# Fitting an antibody to an acyl carrier protein

A surface crowded with aspartate and glutamate is hard to grip, because a binder that covers their carboxylates must make up for the water it displaces. That is the problem at this site on an acyl carrier protein from Bacteroidota, where acidic side chains mingle with hydrophobic ones. The binder is an antibody Fv.

Target: MTKEEVIKKVDAFLIDEFEIEADQIKPDANFKDDLEIESLDFVDIVVIIEREFGFKVKGEEMTHIRQLSDLYDYIEEQVKVHS

Starting design: VH: EVQLVESGGGLVQPGGSLRLSCAASGFFLRYVSINWVRQAPGKGLEWVGEIRGKRKKFTTHYAESVKGRFTISRDDSKNSLYLQMNSLKTEDTAVYYCARRSVPAGYYVPVSTYLGPWGQGTTVTVSS VL: DIVMTQTPLSLSVTPGQPASISCKSSQSVLHSSGINALNWVLQKPGQSPQRLIYEASNRFSGVPDRFSGSGSGTDFTLKISRVEAEDVGVYYCMQGLTLITFGQGTKLEIK

The predicted pose of the binder on its target:
């Protein structure tokens, strides 16, 4: 799965399942400050990630995810490792 | 995978109360708009009300025909919505559907303007 | 409230022939983004409603290409190029610009 495919899938579920506006979706968008995604919401995002990409997320691996590009990079790495 | 299932319909006398449930699976209700739509026997579809998702502060809106009598609430722990119907009238007799207000696929900025998926409906009969 | 008016309310069509349903809104349903907040919904006999057309002219996945939508602002049309037996049901237009309102429905029957 390419970086571009990861980005497309992530952006799609943020818009569809969390009603995030497409014009707010930028690589440097901060989850809390820009996207209004709080810690409890991020738990729900993790559920969707595991569904869409087929790997289990470890909580300690998510502590450094603060902006959207961090999430894209994390998922791309995990897909490579678990493929 | 995405499903909505209504329940709680039944027979009730005018002036009575009834509580309908809408259970969701395959998505999280707290982030999206869910609508109640009803259909009286032999009649068309009538929008009843909505509850918006977290980004819209869970605001509710109701059709004038039910305002003050019906209340939409949610239970995120059960991924479920409720329609509390009070002071029921014979004209409230209908099949009640819950339906998700959705955005078309992709990451465009489309207007969130259509309903689907729909549940299978639950029947409410208000009769003496 | 935006009132949605459908014509005709009933339509009887020979299989293989075209059908056309009109939907008019009391106010424009054209969003400031340039998108018409106008949808078509089909309810087959004994079933819950199902999605057909969104944004006036786009088919939902799995909808046959014999269904097409057109129009803008206040005047919209749903066309079925060749009606089949499975197309029987009630067709509703629906606006989603301000809250939600449905047209009265158009019952499609086979002659």
């Amino acid at each position: 799965m390419t970086k571009e495919e990861v980005i497309k899938k992530v952006d799609a579920f943020l818009i569809d399942e969390f009603e995030i506006e497409a014009d707010q979706i930028k690589p440097d968008a901060n989850f809390k400050d820009d996207l209004e995604i709080e810690s409890l919401d991020f738990v729900d995002i993790v559920v969707i990630i595991e569904r869409e990409f087929g790997f289990k997320v470890k909580g300690e691996e998510m502590t450094h995810i603060r902006q959207l590009s961090d999430l894209y990079d994390y998922i791309e790495e995990q897909v490579k490792v678990h493929s | 995978e995405v499903q909505l299932v209504e329940s709680g319909g039944g027979l009730v006398q005018p002036g009575g109360s009834l509580r309908l449930s809408c259970a969701a699976s395959g998505f999280f209700l707290r982030y999206v708009s869910i609508n109640w739509v009803r259909q009286a026997p032999g009649k068309g579809l009538e929008w009843v009300g909505e509850i918006r998702g977290k980004r819209k502060k869970f605001t509710t809106h109701y059709a004038e025909s039910v305002k003050g009598r019906f209340t939409i609430s949610r239970d995120d722990s059960k991924n479920s919505l409720y329609l509390q119907m009070n002071s029921l009238k014979t004209e409230d007799t209908a099949v009640y559907y819950c339906a998700r207000r959705s955005v078309p696929a992709g990451y465009y900025v489309p207007v969130s303007t259509y309903l689907g998926p729909w549940g299978q409906g639950t029947t409410v009969t208000v009769s003496s | 409230d935006i009132v949605m008016t459908q014509t005709p309310l009933s339509l009887s069509v020979t299989p293989g022939q075209p059908a056309s349903i009109s939907c008019k809104s009391s106010q424009s349903v054209l969003h400031s983004s340039g998108i018409n907040a106008l949808n078509w919904v089909l309810q087959k006999p004994g079933q819950s409603p199902q999605r057909l057309i969104y944004e006036a002219s786009n088919r939902f996945s799995g909808v046959p290409d014999r269904f097409s939508g057109s129009g803008s602002g206040t005047d919209f049309t749903l066309k079925i190029s060749r009606v089949e037996a499975e197309d029987v049901g009630v067709y509703y237009c629906m606006q989603g610009l301000t809250l939600i309102t449905f047209g009265q429905g158009t019952k499609l029957e086979i002659k």

All structures and outcomes here come from comparing computed interfaces, not from measurement. Residues are numbered sequentially along each chain, without an antibody numbering scheme.

At the start, heavy-chain F28, R30 and Y31 in CDR-H1 meet the target helix that carries D41, D44, V47 and I48. CDR-H2 reaches the target loops around E19 and L35, and heavy-chain R100 in CDR-H3 pairs with target D16.

## CDR-H2 and the flank of CDR-H3

Q: In trial 1, what does heavy-chain R55Q+V111P do? R55 lies against target E19 and I20 and hydrogen-bonds to target Q24 and the backbone of E19 and L35. V111 has no lasting contact.

A: The pair is predicted to bind more tightly and becomes the best design so far. Q55 keeps the I20 and L35 contacts, while P111 stays off the target. Heavy-chain S33 gains a hydrogen bond to target E19, heavy-chain K54 one to the backbone of target E36, and heavy-chain K57 a salt bridge to E36. The shorter glutamine may let its neighbours settle closer, though proline could also help by stiffening CDR-H3.

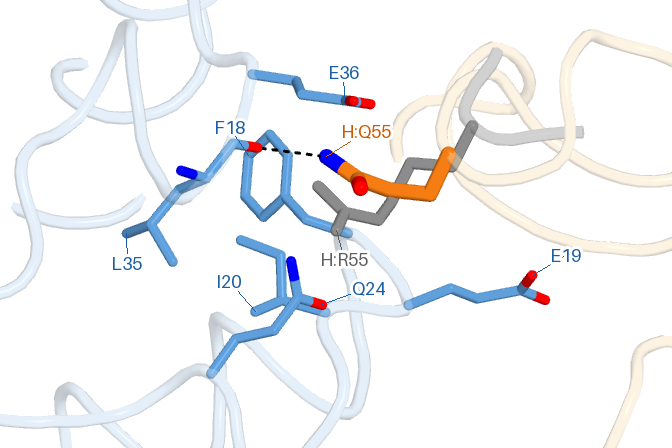
Heavy-chain R55Q, with the old side chain gray, the new one orange, and target residues including E19, I20, L35 and E36 blue. Each close-up shows one of several predicted models, with close polar atoms joined by dashes; some don't hold up in repeat predictions, and the text doesn't count them.

Q: Heavy-chain Y108 only grazes target I15. How does Y108R fare in trial 2?

A: Predicted binding is about the same, and Y108 stays. The arginine forms a salt bridge with target D11, which perhaps only repays the cost of desolvating and ordering a flexible side chain.

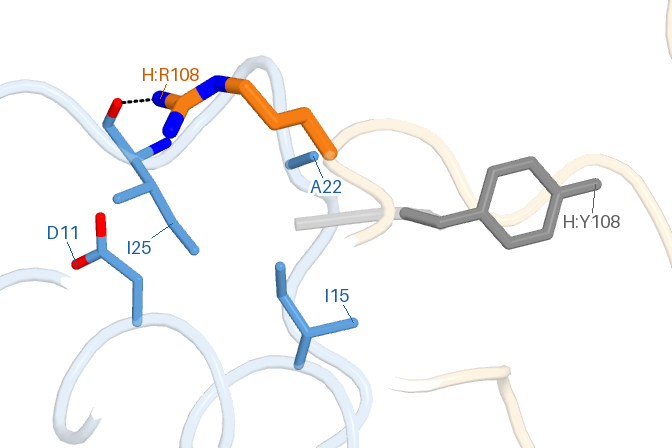
Heavy-chain Y108R with target D11, I15, A22 and I25.

Q: Trial 3 makes heavy-chain Q55R+Y107D. Q55 contacts target I20 and L35, and Y107 rests against target K8 and D11. What follows?

A: This design is predicted to bind worse and is set aside. R55 recovers its original hydrogen bonds, but both links to target E36 disappear, suggesting that they depend on Q55. D107 just brushes target A22, and its negative charge may add to the loss.

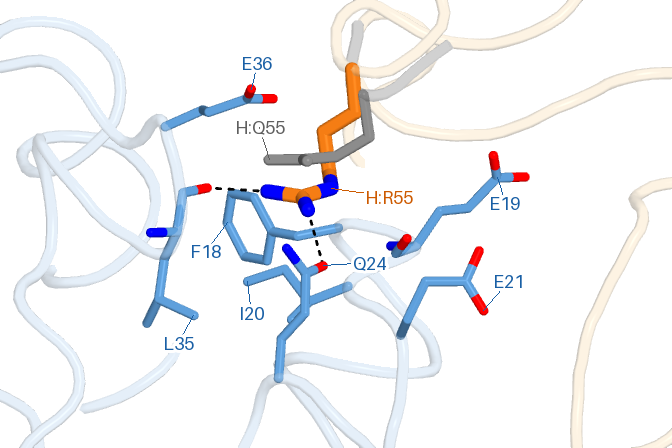
Heavy-chain Q55R with target E19, I20, Q24, L35 and E36.

## Around target D16, E17 and E19

Q: Heavy-chain F27 lightly touches target E17, as heavy-chain V103 does target I15 and D16. What comes of F27D+V103L in trial 4?

A: The variant is predicted to bind far more weakly and is dropped. It cannot be placed reliably on the target, so no contacts explain the loss. Another carboxylate near acidic residues is a plausible cause, but neither substitution is tested alone.

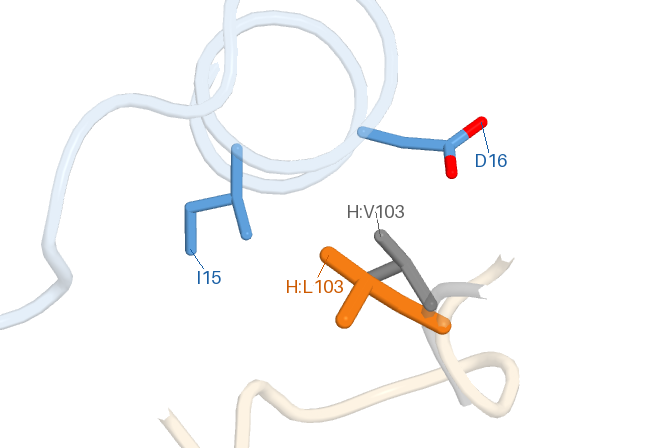
Heavy-chain V103L beside target I15 and D16.

Q: Trial 5 tests heavy-chain G53N, where the glycine skims target E19. What does adding a side chain do?

A: It yields a design predicted to bind much worse, with no dependable bound arrangement, so G53 remains. The loop may need a backbone shape that favors glycine, or it may lack room for asparagine.

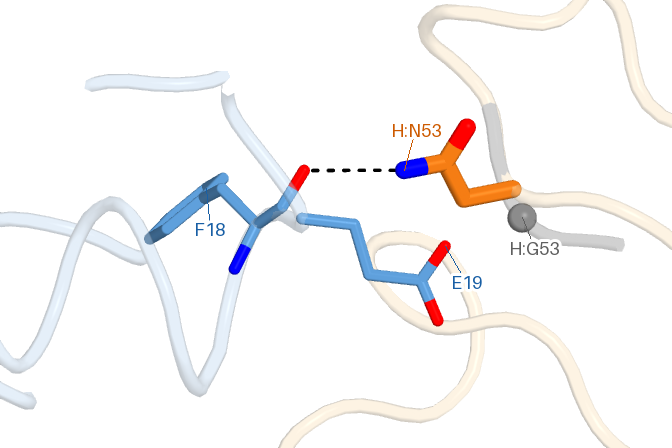
Heavy-chain G53N near target F18 and E19.

Q: Heavy-chain G26 now has only faint contact with target E17 and R51. How does G26Y do in trial 6?

A: Predicted binding hardly changes, and the substitution is not kept. Tyrosine touches the same residues just as faintly, so its ring probably finds little to rest on.

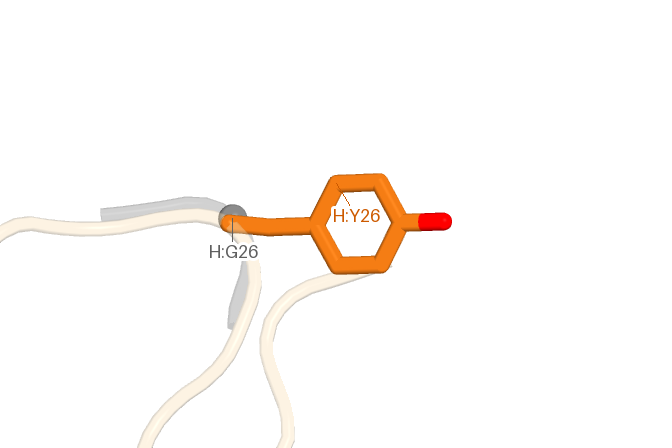
Heavy-chain G26Y, with no target residue near enough to be drawn.

Q: What happens with heavy-chain V32H+V103R in trial 7? V32 sits against target E17, and V103 grazes target I15 and D16.

A: Together they are predicted to bind far more weakly, and both are discarded. H32 keeps the E17 contact and adds a hydrogen bond to its backbone, while R103 remains marginal. Heavy-chain R100, however, loses its salt bridge and hydrogen bond to target D16. That loss likely outweighs the new bond, though this trial cannot say which substitution causes it.

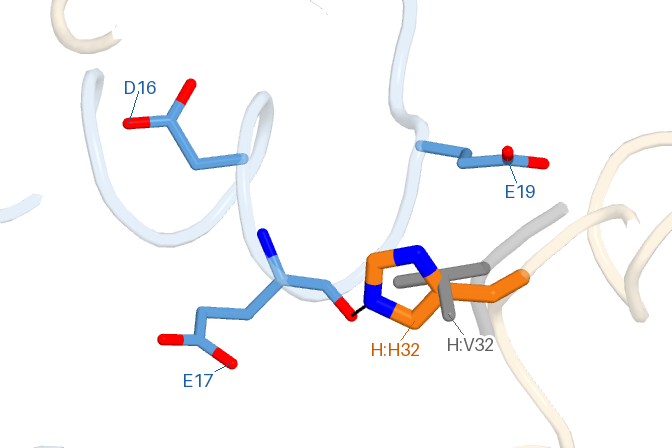
Heavy-chain V32H with target D16, E17 and E19.

## The helix faces at target D41 and I15

Q: Heavy-chain Y31 nestles against target F18, D41 and D44 and hydrogen-bonds to both aspartates, while heavy-chain Y108 brushes target I15. What does Y31D+Y108A do in trial 8?

A: The design is predicted to bind much worse and is not retained. No reliable complex emerges. Replacing a hydrogen-bonding ring with a carboxylate beside two aspartates is the likelier cause, although Y108A may contribute.

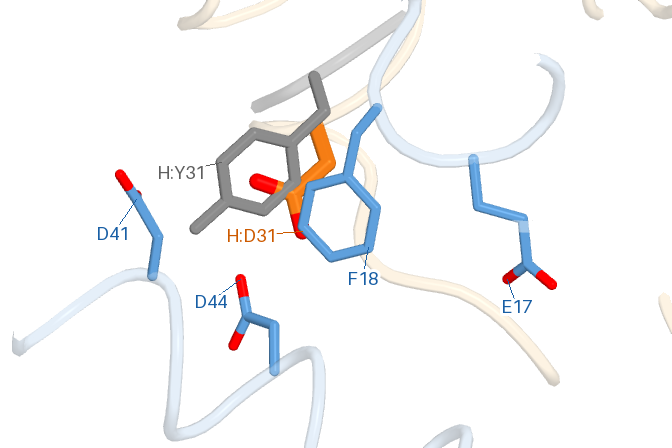
Heavy-chain Y31D among target E17, F18, D41 and D44.

Q: Trial 9 makes heavy-chain Y108F, removing the hydroxyl from the ring that skims target I15. Does it matter?

A: The variant is predicted to bind more weakly, so tyrosine stays. F108 lightly touches target I15 and A22, which does not explain the drop. Since arginine is tolerated here, the position may prefer a side chain with a polar end.

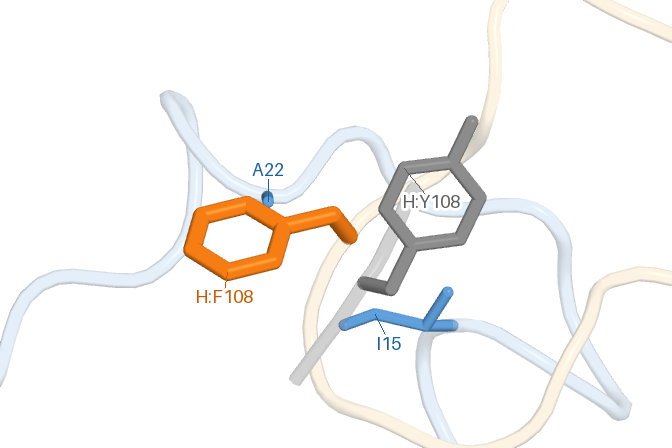
Heavy-chain Y108F near target I15 and A22.

Q: Heavy-chain R30 forms a salt bridge with target D41, and heavy-chain V103 just reaches target I15 and D16. How does R30L+V103G fare in trial 10?

A: It is predicted to bind far worse and is left behind. L30 scarcely meets D41, and the hydrogen bonds from heavy-chain S33 and K54 to the target's E19 and E36, gained in trial 1, are lost. New backbone hydrogen bonds join heavy-chain G103 to target D16 and heavy-chain G53 to target E19. These apparently cannot offset the lost salt bridge and hydrogen bonds, and glycine may also loosen CDR-H3.

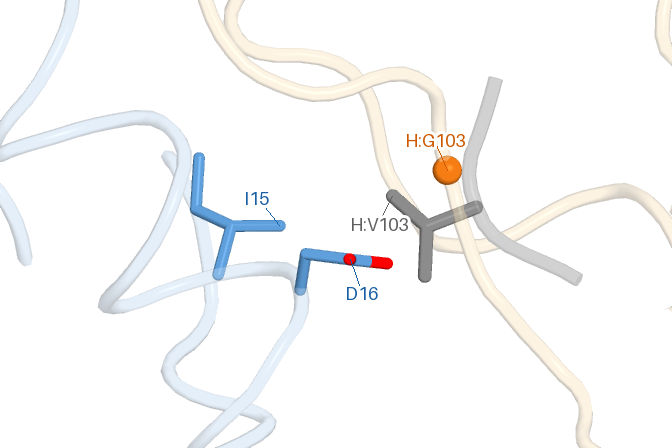
Heavy-chain V103G beside target I15 and D16.

## Along CDR-H1

Q: Trial 11 makes heavy-chain S33T + light-chain I35V. S33 hydrogen-bonds to target E19 through both backbone and side chain, while I35 has no persistent target contact. What is the effect?

A: The pair is predicted to bind better, and both substitutions enter the best design so far. T33 makes the same bonds and V35 stays clear of the target, so the contacts do not explain the gain. Threonine's branch may steady its hydroxyl, but an indirect light-chain effect is also possible.

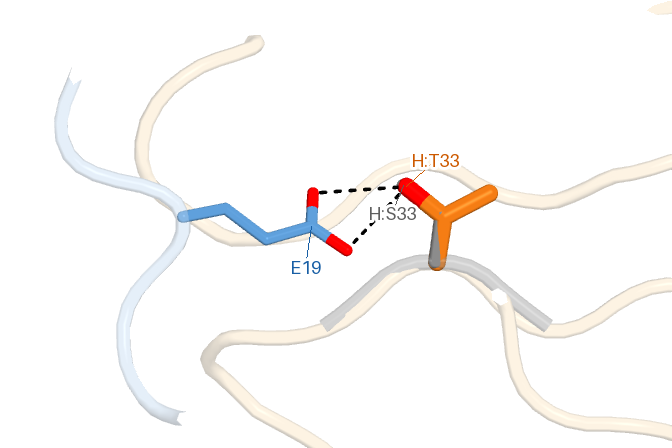
Heavy-chain S33T with target E19.

Q: Heavy-chain F28 lies across target D44, V47 and I48. What does F28L do in trial 12?

A: With this one substitution, the design is predicted to bind much more weakly, so F28 is retained. Leucine keeps only the D44 contact. Although also hydrophobic, it seems to lack the ring's reach over V47 and I48.

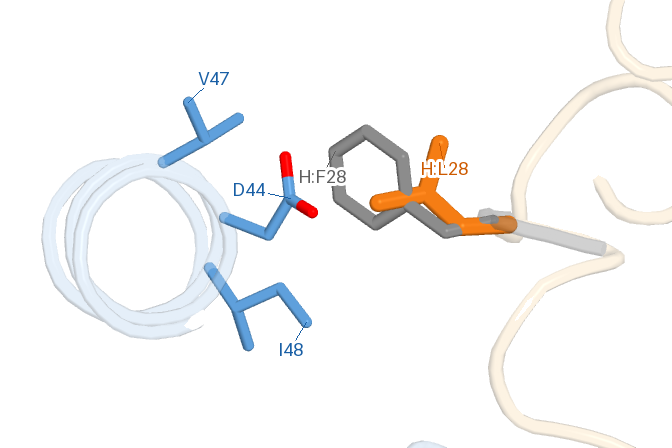
Heavy-chain F28L with target D44, V47 and I48.

## CDR-H3 and its surroundings

Q: In the best design so far, heavy-chain V103 rests on target I15. How does V103R alone fare in trial 13?

A: It is predicted to bind about equally well, and valine stays. R103 lies against target E19 instead, apparently an even trade. This points to V32H, or the combination, as the trouble in trial 7, although the surrounding design has since changed.

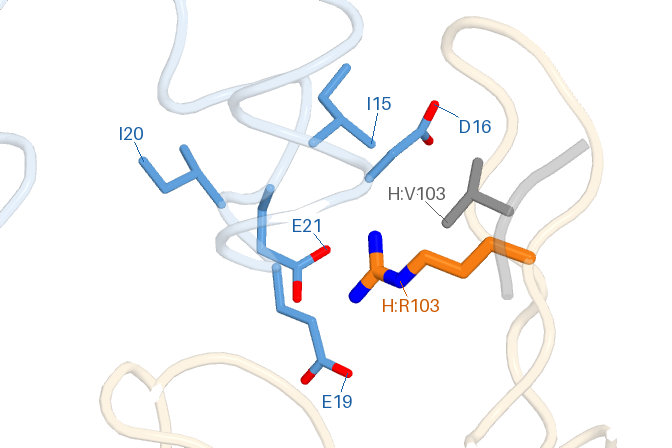
Heavy-chain V103R with target I15, D16, E19, I20 and E21.

Q: Heavy-chain Y107 no longer has a consistent target contact. What comes of Y107S in trial 14?

A: The serine variant is predicted to bind more tightly and is carried forward. S107 only grazes target I15, but the backbone of heavy-chain V103 gains a hydrogen bond to target D16. A small, uncharged residue may let the loop sit closer without the repulsion that aspartate could bring.

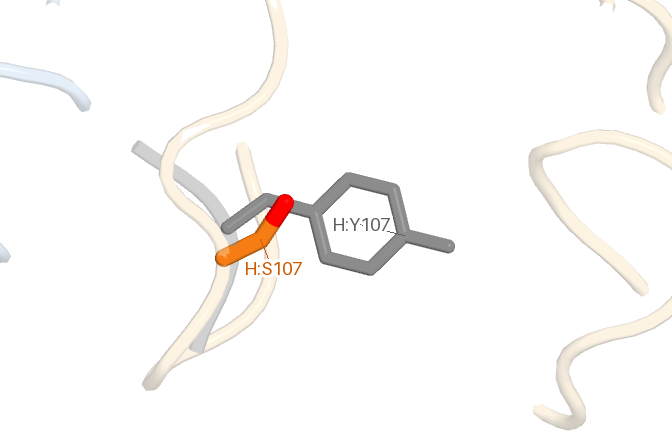
Heavy-chain Y107S, with no target residue within drawing range.

Q: Trial 15 makes heavy-chain G53N+S102Y. G53 has slight contact with target E19, and S102 with target D16. What results?

A: The pair is predicted to bind far worse and is not adopted. Its placement is too uncertain to read contacts from. G53N alone has a similar effect in trial 5 and could account for this, leaving the effect of S102Y unknown.

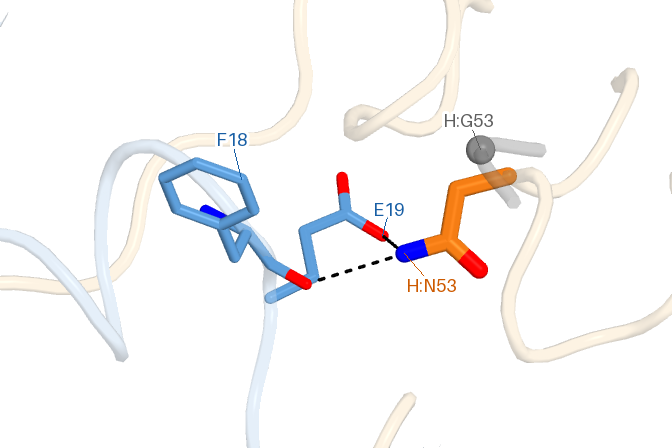
Heavy-chain G53N beside target F18 and E19.

## The whole interface

The best design overall comes from trial 14 and is predicted to bind far more tightly than the start. It carries heavy-chain S33T+R55Q+Y107S+V111P and light-chain I35V.

Final design: VH: EVQLVESGGGLVQPGGSLRLSCAASGFFLRYVTINWVRQAPGKGLEWVGEIRGKQKKFTTHYAESVKGRFTISRDDSKNSLYLQMNSLKTEDTAVYYCARRSVPAGSYVPPSTYLGPWGQGTTVTVSS VL: DIVMTQTPLSLSVTPGQPASISCKSSQSVLHSSGVNALNWVLQKPGQSPQRLIYEASNRFSGVPDRFSGSGSGTDFTLKISRVEAEDVGVYYCMQGLTLITFGQGTKLEIK

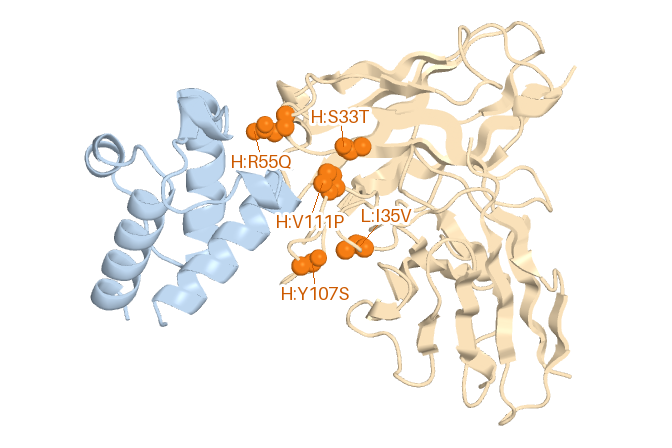
The final complex, with the target pale blue, the binder pale orange, and side chains that differ from the start as orange spheres.

The predictions favor a heavy-chain interface with two aromatic anchors: F28 covering target V47 and I48, and Y31 hydrogen-bonding to target D41 and D44. Basic side chains answer the target's carboxylates, with heavy-chain R30 and K54 pairing with target D41, K56 with target E21, R100 with target D16, and R101 with target E19.

Between these, the favored designs use neutral hydrogen-bonding residues: heavy-chain T33 for target E19 and heavy-chain Q55 for the backbone of target L35, though neither substitution is tested alone. Heavy-chain V103 and Y108 cover target I15. The predictions also favor glycine at heavy-chain 53, a small neutral residue at 107 and a polar end at 108.

They argue against shrinking the aromatic anchors or disturbing the salt bridges of heavy-chain R30 and R100. Acidic substitutions also look unwise, since every design that gains one is predicted to bind worse, though always alongside a second change. Extra positive charge is not enough by itself: arginine at heavy-chain 103 or 108 leaves predicted binding about where it is.